# Mutating a minibinder against a YgjP-like metallopeptidase domain

Our target was a YgjP-like metallopeptidase domain-containing protein from Flavobacteriales.

Target sequence: MVIKWMEKRWGSCTCNGKITLNTELVKAPKACIEYVMVHELCHLVIRNHTKDFYDLQAKLLPDWQKWKEKLEKTLA

Starting binder: DDFVDALIEIAKRNKDNPDDLETLLDILARIIERFKKISDEGGDSRKIKRVIRMLEEIESQLYKYLIKLEEQ

Every structure and outcome here was computed rather than measured, so real binding may differ.

## Around the target's M37 and L41

We began with I to V at binder position 31 and R to H at position 50. Predicted binding was essentially unchanged, so the starting design remained the current lead. From helix 2, I31 had rested against the target's E34, M37, V38 and L41, while the shorter valine reached only V38. Position 50 made no lasting contact either way.

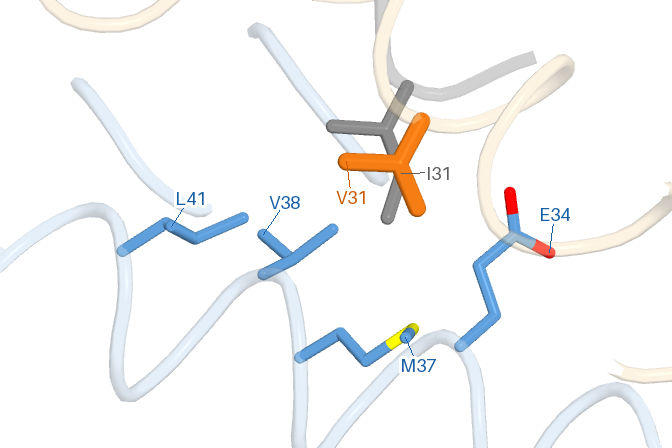
I to V at position 31 near the target's E34, M37, V38 and L41, with the old side chain gray, the new one orange and target residues blue. Throughout, dashed lines are the polar contacts of just the one model drawn; a bond that most other predictions lack is treated as absent in the text.

The next mutant, L to I at position 7 and I to F at position 27, was predicted to impair binding and was dropped. In helix 1, residue 7 traded the target's L21 for M37. In helix 2, the phenylalanine gave up the target's K30 and I33 and picked up V38. The binder's R13 also lost its hydrogen bond to the target's T23, so the larger ring may have disturbed the fit nearby.

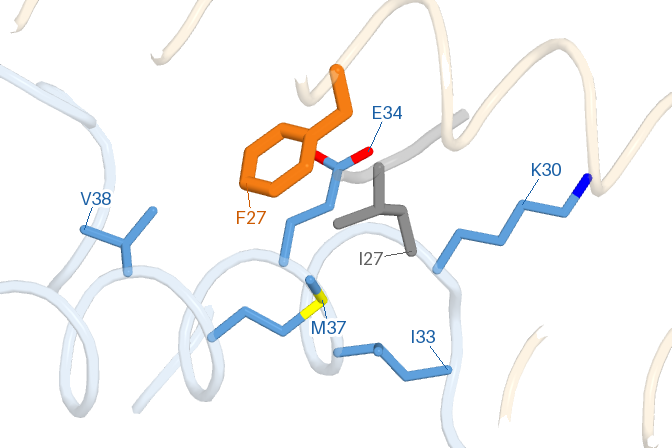
I to F at position 27, with the target's K30, I33, E34, M37 and V38.

Then came F to V at position 3, N to Y at 14 and M to V at 54, which together were predicted to weaken binding. F3 had covered the target's I19, L21 and L41; valine touched I19 and L44 instead. In helix 3, V54 no longer reached the target's L44. The binder's Y14 gained a hydrogen bond to the target's T23 backbone, but that apparently did not make up for shrinking two hydrophobic side chains. We kept the current lead.

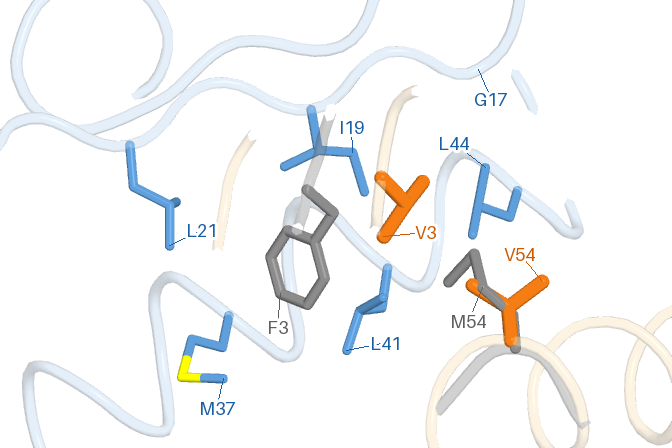
F to V at position 3 and M to V at 54, with the target's I19, L21, L41 and L44.

Three mutations in helix 2, L to A at position 24, L to F at 28 and F to P at 35, were predicted to impair binding severely. This mutant could not be placed reliably on the target and was discarded. The two leucines had only grazed the target, whereas F35 had lain against its L41 and L60. Proline removes that ring and tends to break helices, making it a plausible cause, though it was not tested alone.

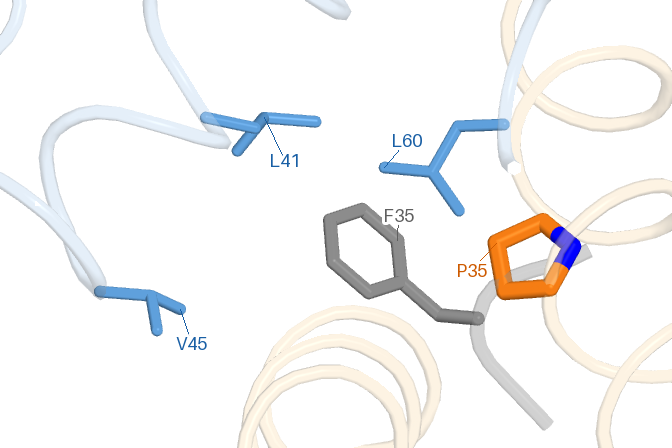
F to P at position 35, with the target's L41, V45 and L60.

## The interface edges and helix 1

The combination of V to A at position 4, I to L at 38 and D to Y at 44 was predicted to improve binding, and it became the current lead. Position 4 stayed clear of the target, and L38 kept the isoleucine's contacts with the target's K59 and L60. The visible gain was in a binder loop, where D44 had made no lasting contact. Tyrosine there lay against the target's V45 and I46 and hydrogen-bonded to its D52. A ring with a hydroxyl suits such a mixed surface, although the three mutations share the credit.

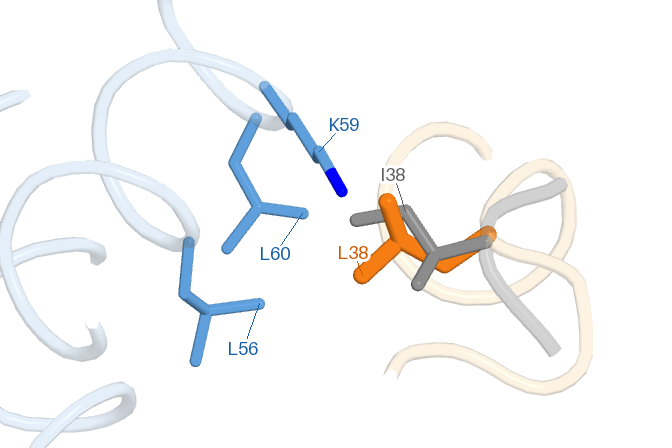
I to L at position 38, with the target's L56, K59 and L60.

With D to S at position 2 and E to Q at 70, predicted binding held level, and neither was kept. Serine stayed beside the target's K18, as aspartate had, and added a hydrogen bond to the backbone of its I19. Meanwhile the binder's I10 lost touch with the target's V26. Position 70 lay away from the interface.

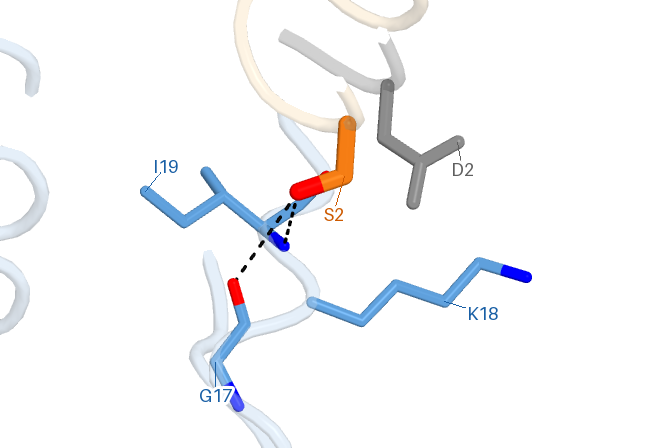
D to S at position 2, with the target's G17, K18 and I19.

F to M at position 3, paired with L to V at 7, was predicted to impair binding and was set aside. Methionine kept the target's I19, M37 and L41 but missed L21. Residue 7, which had touched both L21 and M37 on the target, now only brushed M37. Thinner coverage of this hydrophobic patch may explain the result.

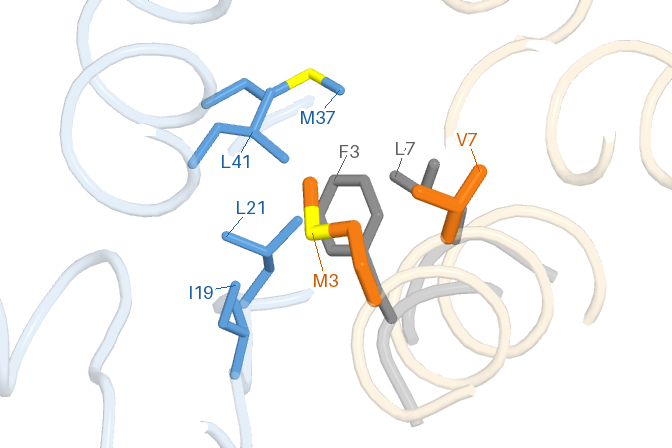
F to M at position 3 and L to V at 7, with the target's I19, L21, M37 and L41.

Next, L to Q at position 7 and K to R at 47 made no appreciable difference to predicted binding, so the current lead stood. The binder shifted: Q7 left the target's L21 and M37, and F3 lost its I19, L21 and L41 contacts. In helix 3, arginine kept lysine's contact with the target's V45 and added a hydrogen bond to that residue's backbone. The contacts do not readily explain why so much lost packing cost so little.

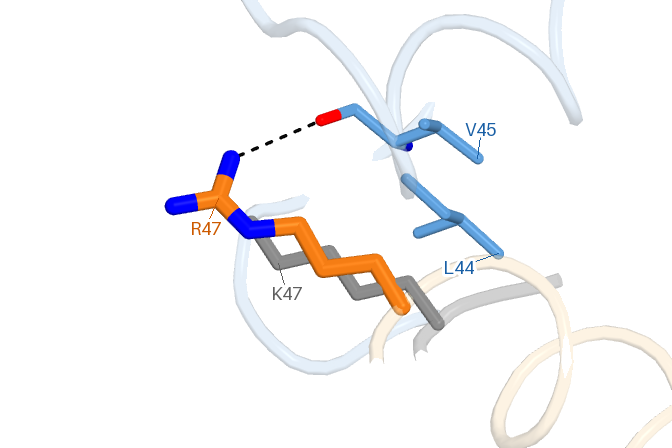
K to R at position 47, with the target's L44 and V45.

## Helix 2 and its neighbours

A to L at position 11, D to Q at 20 and S to L at 39 left predicted binding about where it was, and none was adopted. Neither 11 nor 39 engaged the target, before or after. In helix 2, D20 had leaned on the target's V26, and glutamine merely skimmed it, suggesting that this contact mattered little.

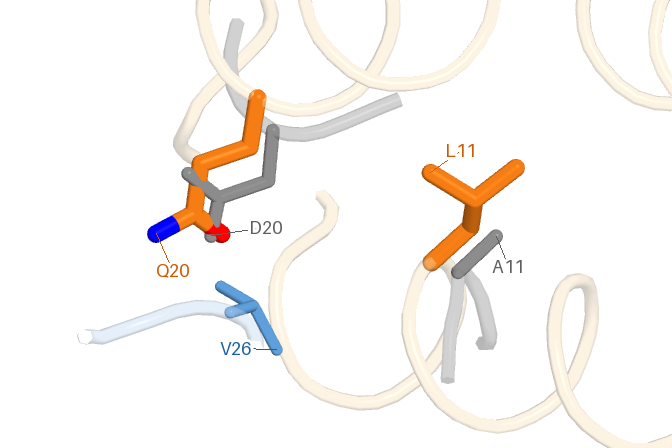
D to Q at position 20 and A to L at 11, with the target's V26.

The mutant with D to Q at position 2, I to M at 31 and K to V at 47 was predicted to impair binding sharply and was rejected. Yet Q2 still touched the target's K18, V47 still touched its V45, and M31 added its L41 to the isoleucine's contacts. The binder's Y44 and I48 did lose links to the target's D52 and V45, but the previous mutant had lost those too without harm. The contacts leave this drop unexplained.

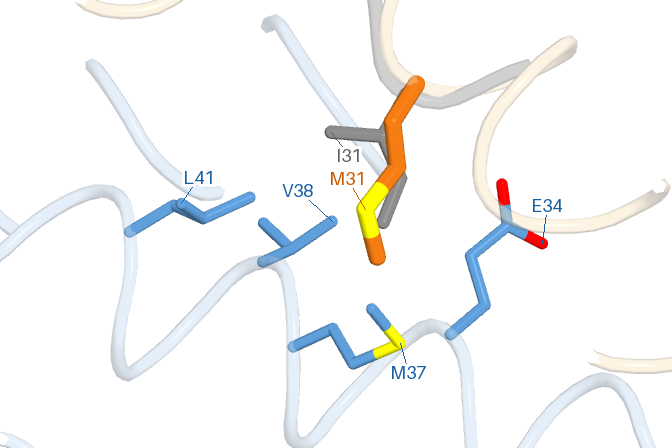
I to M at position 31, with the target's E34, M37, V38 and L41.

For F to Y at position 3, R to K at 13 and F to S at 35, the prediction was a large loss of binding, and we again kept the current lead. Y3 retained the target's I19, L21 and L41 but lost M37, and K13 touched the target's T23 as arginine had. Serine at 35 lost the target's L41 and scarcely reached L60. A small polar group covers those leucines poorly, which would fit the earlier result with proline.

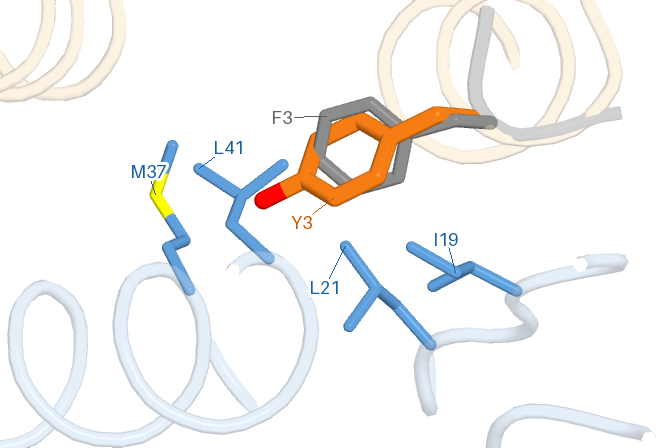
F to Y at position 3, with the target's I19, L21, M37 and L41.

I to E at position 31 with L to V at 38 was predicted to impair binding, and neither went forward. Glutamate gave up the isoleucine's packing against the target's E34, M37 and V38, and put a negative charge close to E34, where repulsion would be expected. The shorter residue at 38 held the target's L60 but lost K59, which may also have contributed.

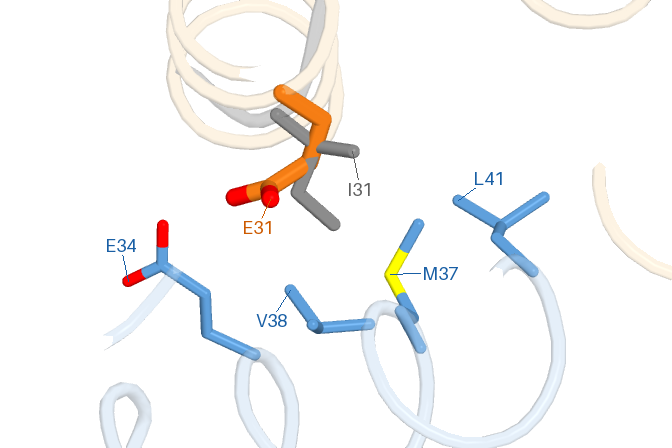
I to E at position 31, with the target's E34, M37, V38 and L41.

## Helix 3 and the surrounding positions

A to L at position 11, K to A at 47 and V to I at 51 were together predicted to improve binding, giving a new current lead. L11 remained off the target. In helix 3, A47 still touched the target's V45, and I51 still met its L44, perhaps more snugly with the extra carbon. The binder's N14 also gained a hydrogen bond to the target's T23 backbone. No single mutation can be credited.

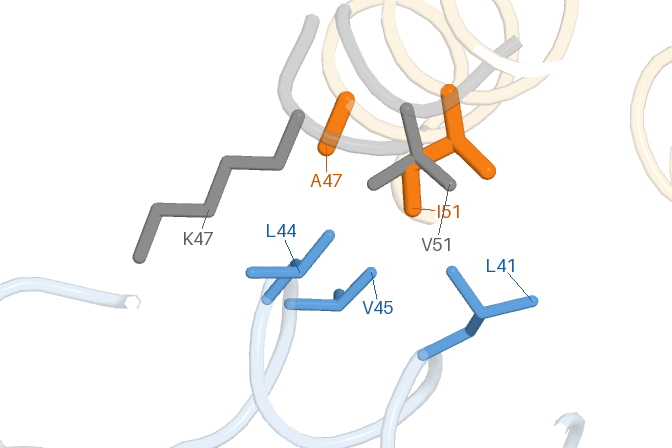
V to I at position 51 and K to A at 47, with the target's L41, L44 and V45.

We then had I to M at position 8 and L to V at 28. This pair was predicted to strengthen binding and was carried forward. Position 8, in helix 1, made no lasting target contact, and position 28 only grazed the target's M37 with either side chain. The binder's F3 even lost the target's L21. The contacts do not account for the gain, which might reflect packing within the binder.

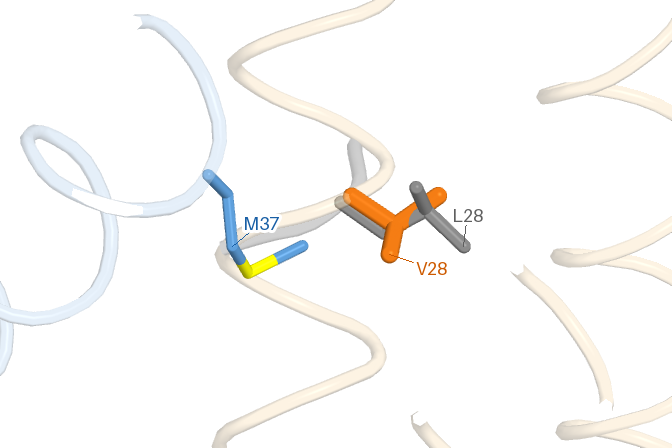
L to V at position 28, with the target's M37.

R to Y at position 34, I to A at 51 and L to A at 55 were predicted to impair binding drastically. No trustworthy placement emerged, and the mutant was dropped. The binder's R34 had formed a salt bridge with the target's E34 and a hydrogen bond to its L60 backbone, while I51 and L55 had covered its L44 and L41. Tyrosine lacks the positive charge and alanine the reach, so any of these losses could have mattered.

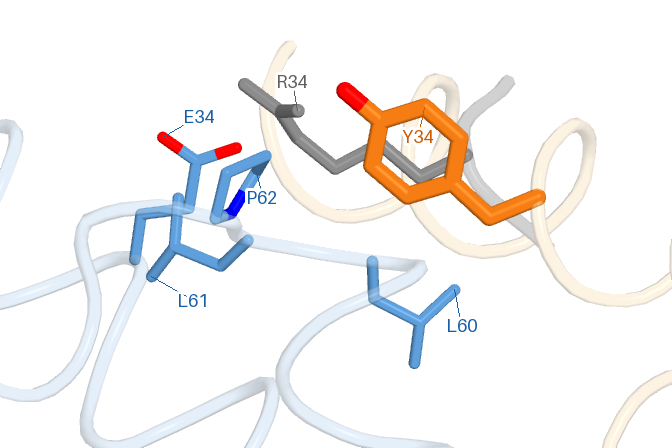
R to Y at position 34, with the target's E34, L60, L61 and P62.

D to S at position 2, this time with I to T at 58, was predicted to improve binding and became the current lead. Serine kept aspartate's contact with the target's K18 and added hydrogen bonds to the backbone of its G17 and I19, a natural fit for a small polar residue beside a strand. Position 58 stayed off the target, while the binder's L7 regained the target's M37. Since the serine had brought no gain in an earlier mutant, its partner mutation or the changed background may have mattered.

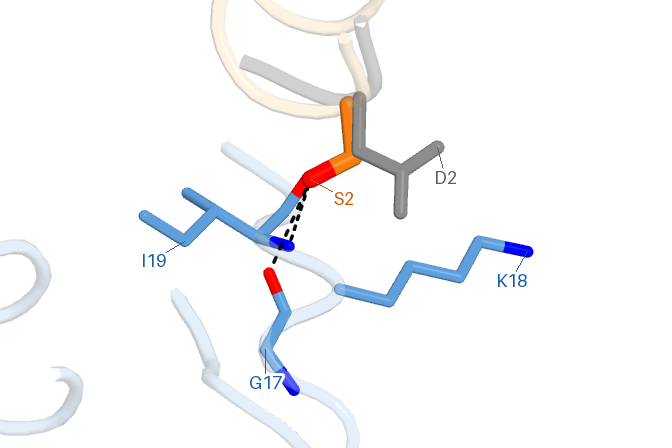
D to S at position 2, with the target's G17, K18 and I19.

## What the target wants

That last mutant was the best overall, with a confidently modelled interface and far better predicted binding than the start.

Final binder: DSFADALMEILKRNKDNPDDLETLLDIVARIIERFKKLSDEGGYSRAIKRIIRMLEETESQLYKYLIKLEEQ

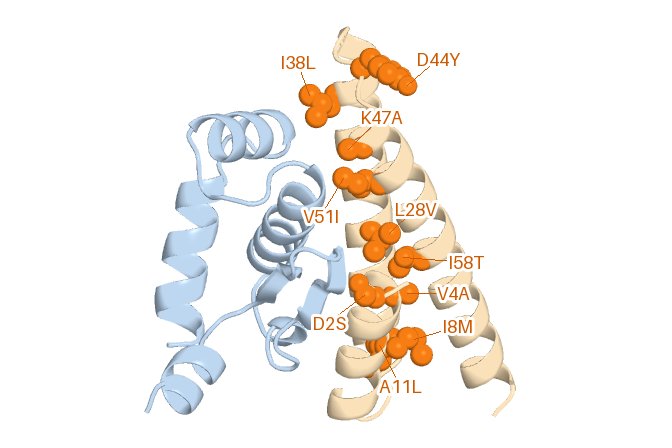
The whole final complex, with the target pale blue, the binder pale orange and side chains that differ from the start as orange spheres.

The predictions favored a hydrophobic centre, with binder F3, I27, I31 and F35 covering the target's I19, I33, M37, V38, L41 and L60. Beside it, binder I51, M54 and L55 met the target's L44 and L41. Alanine sufficed at binder position 47, and leucine suited 38. Binder Y44 arrived with a predicted gain but was not among the final contacts.

Around that centre, the predictions favored complementary polar groups: binder R30 and R34 against the target's E34, binder D26 against its K30, and binder S2 and N14 hydrogen-bonding to its backbone.

They disfavored mutants that replaced phenylalanine at binder position 3 or 35, put a ring at 27 or a negative charge at 31, or removed R34 while trimming helix 3. Because mutations always came in groups, these preferences remain inferences.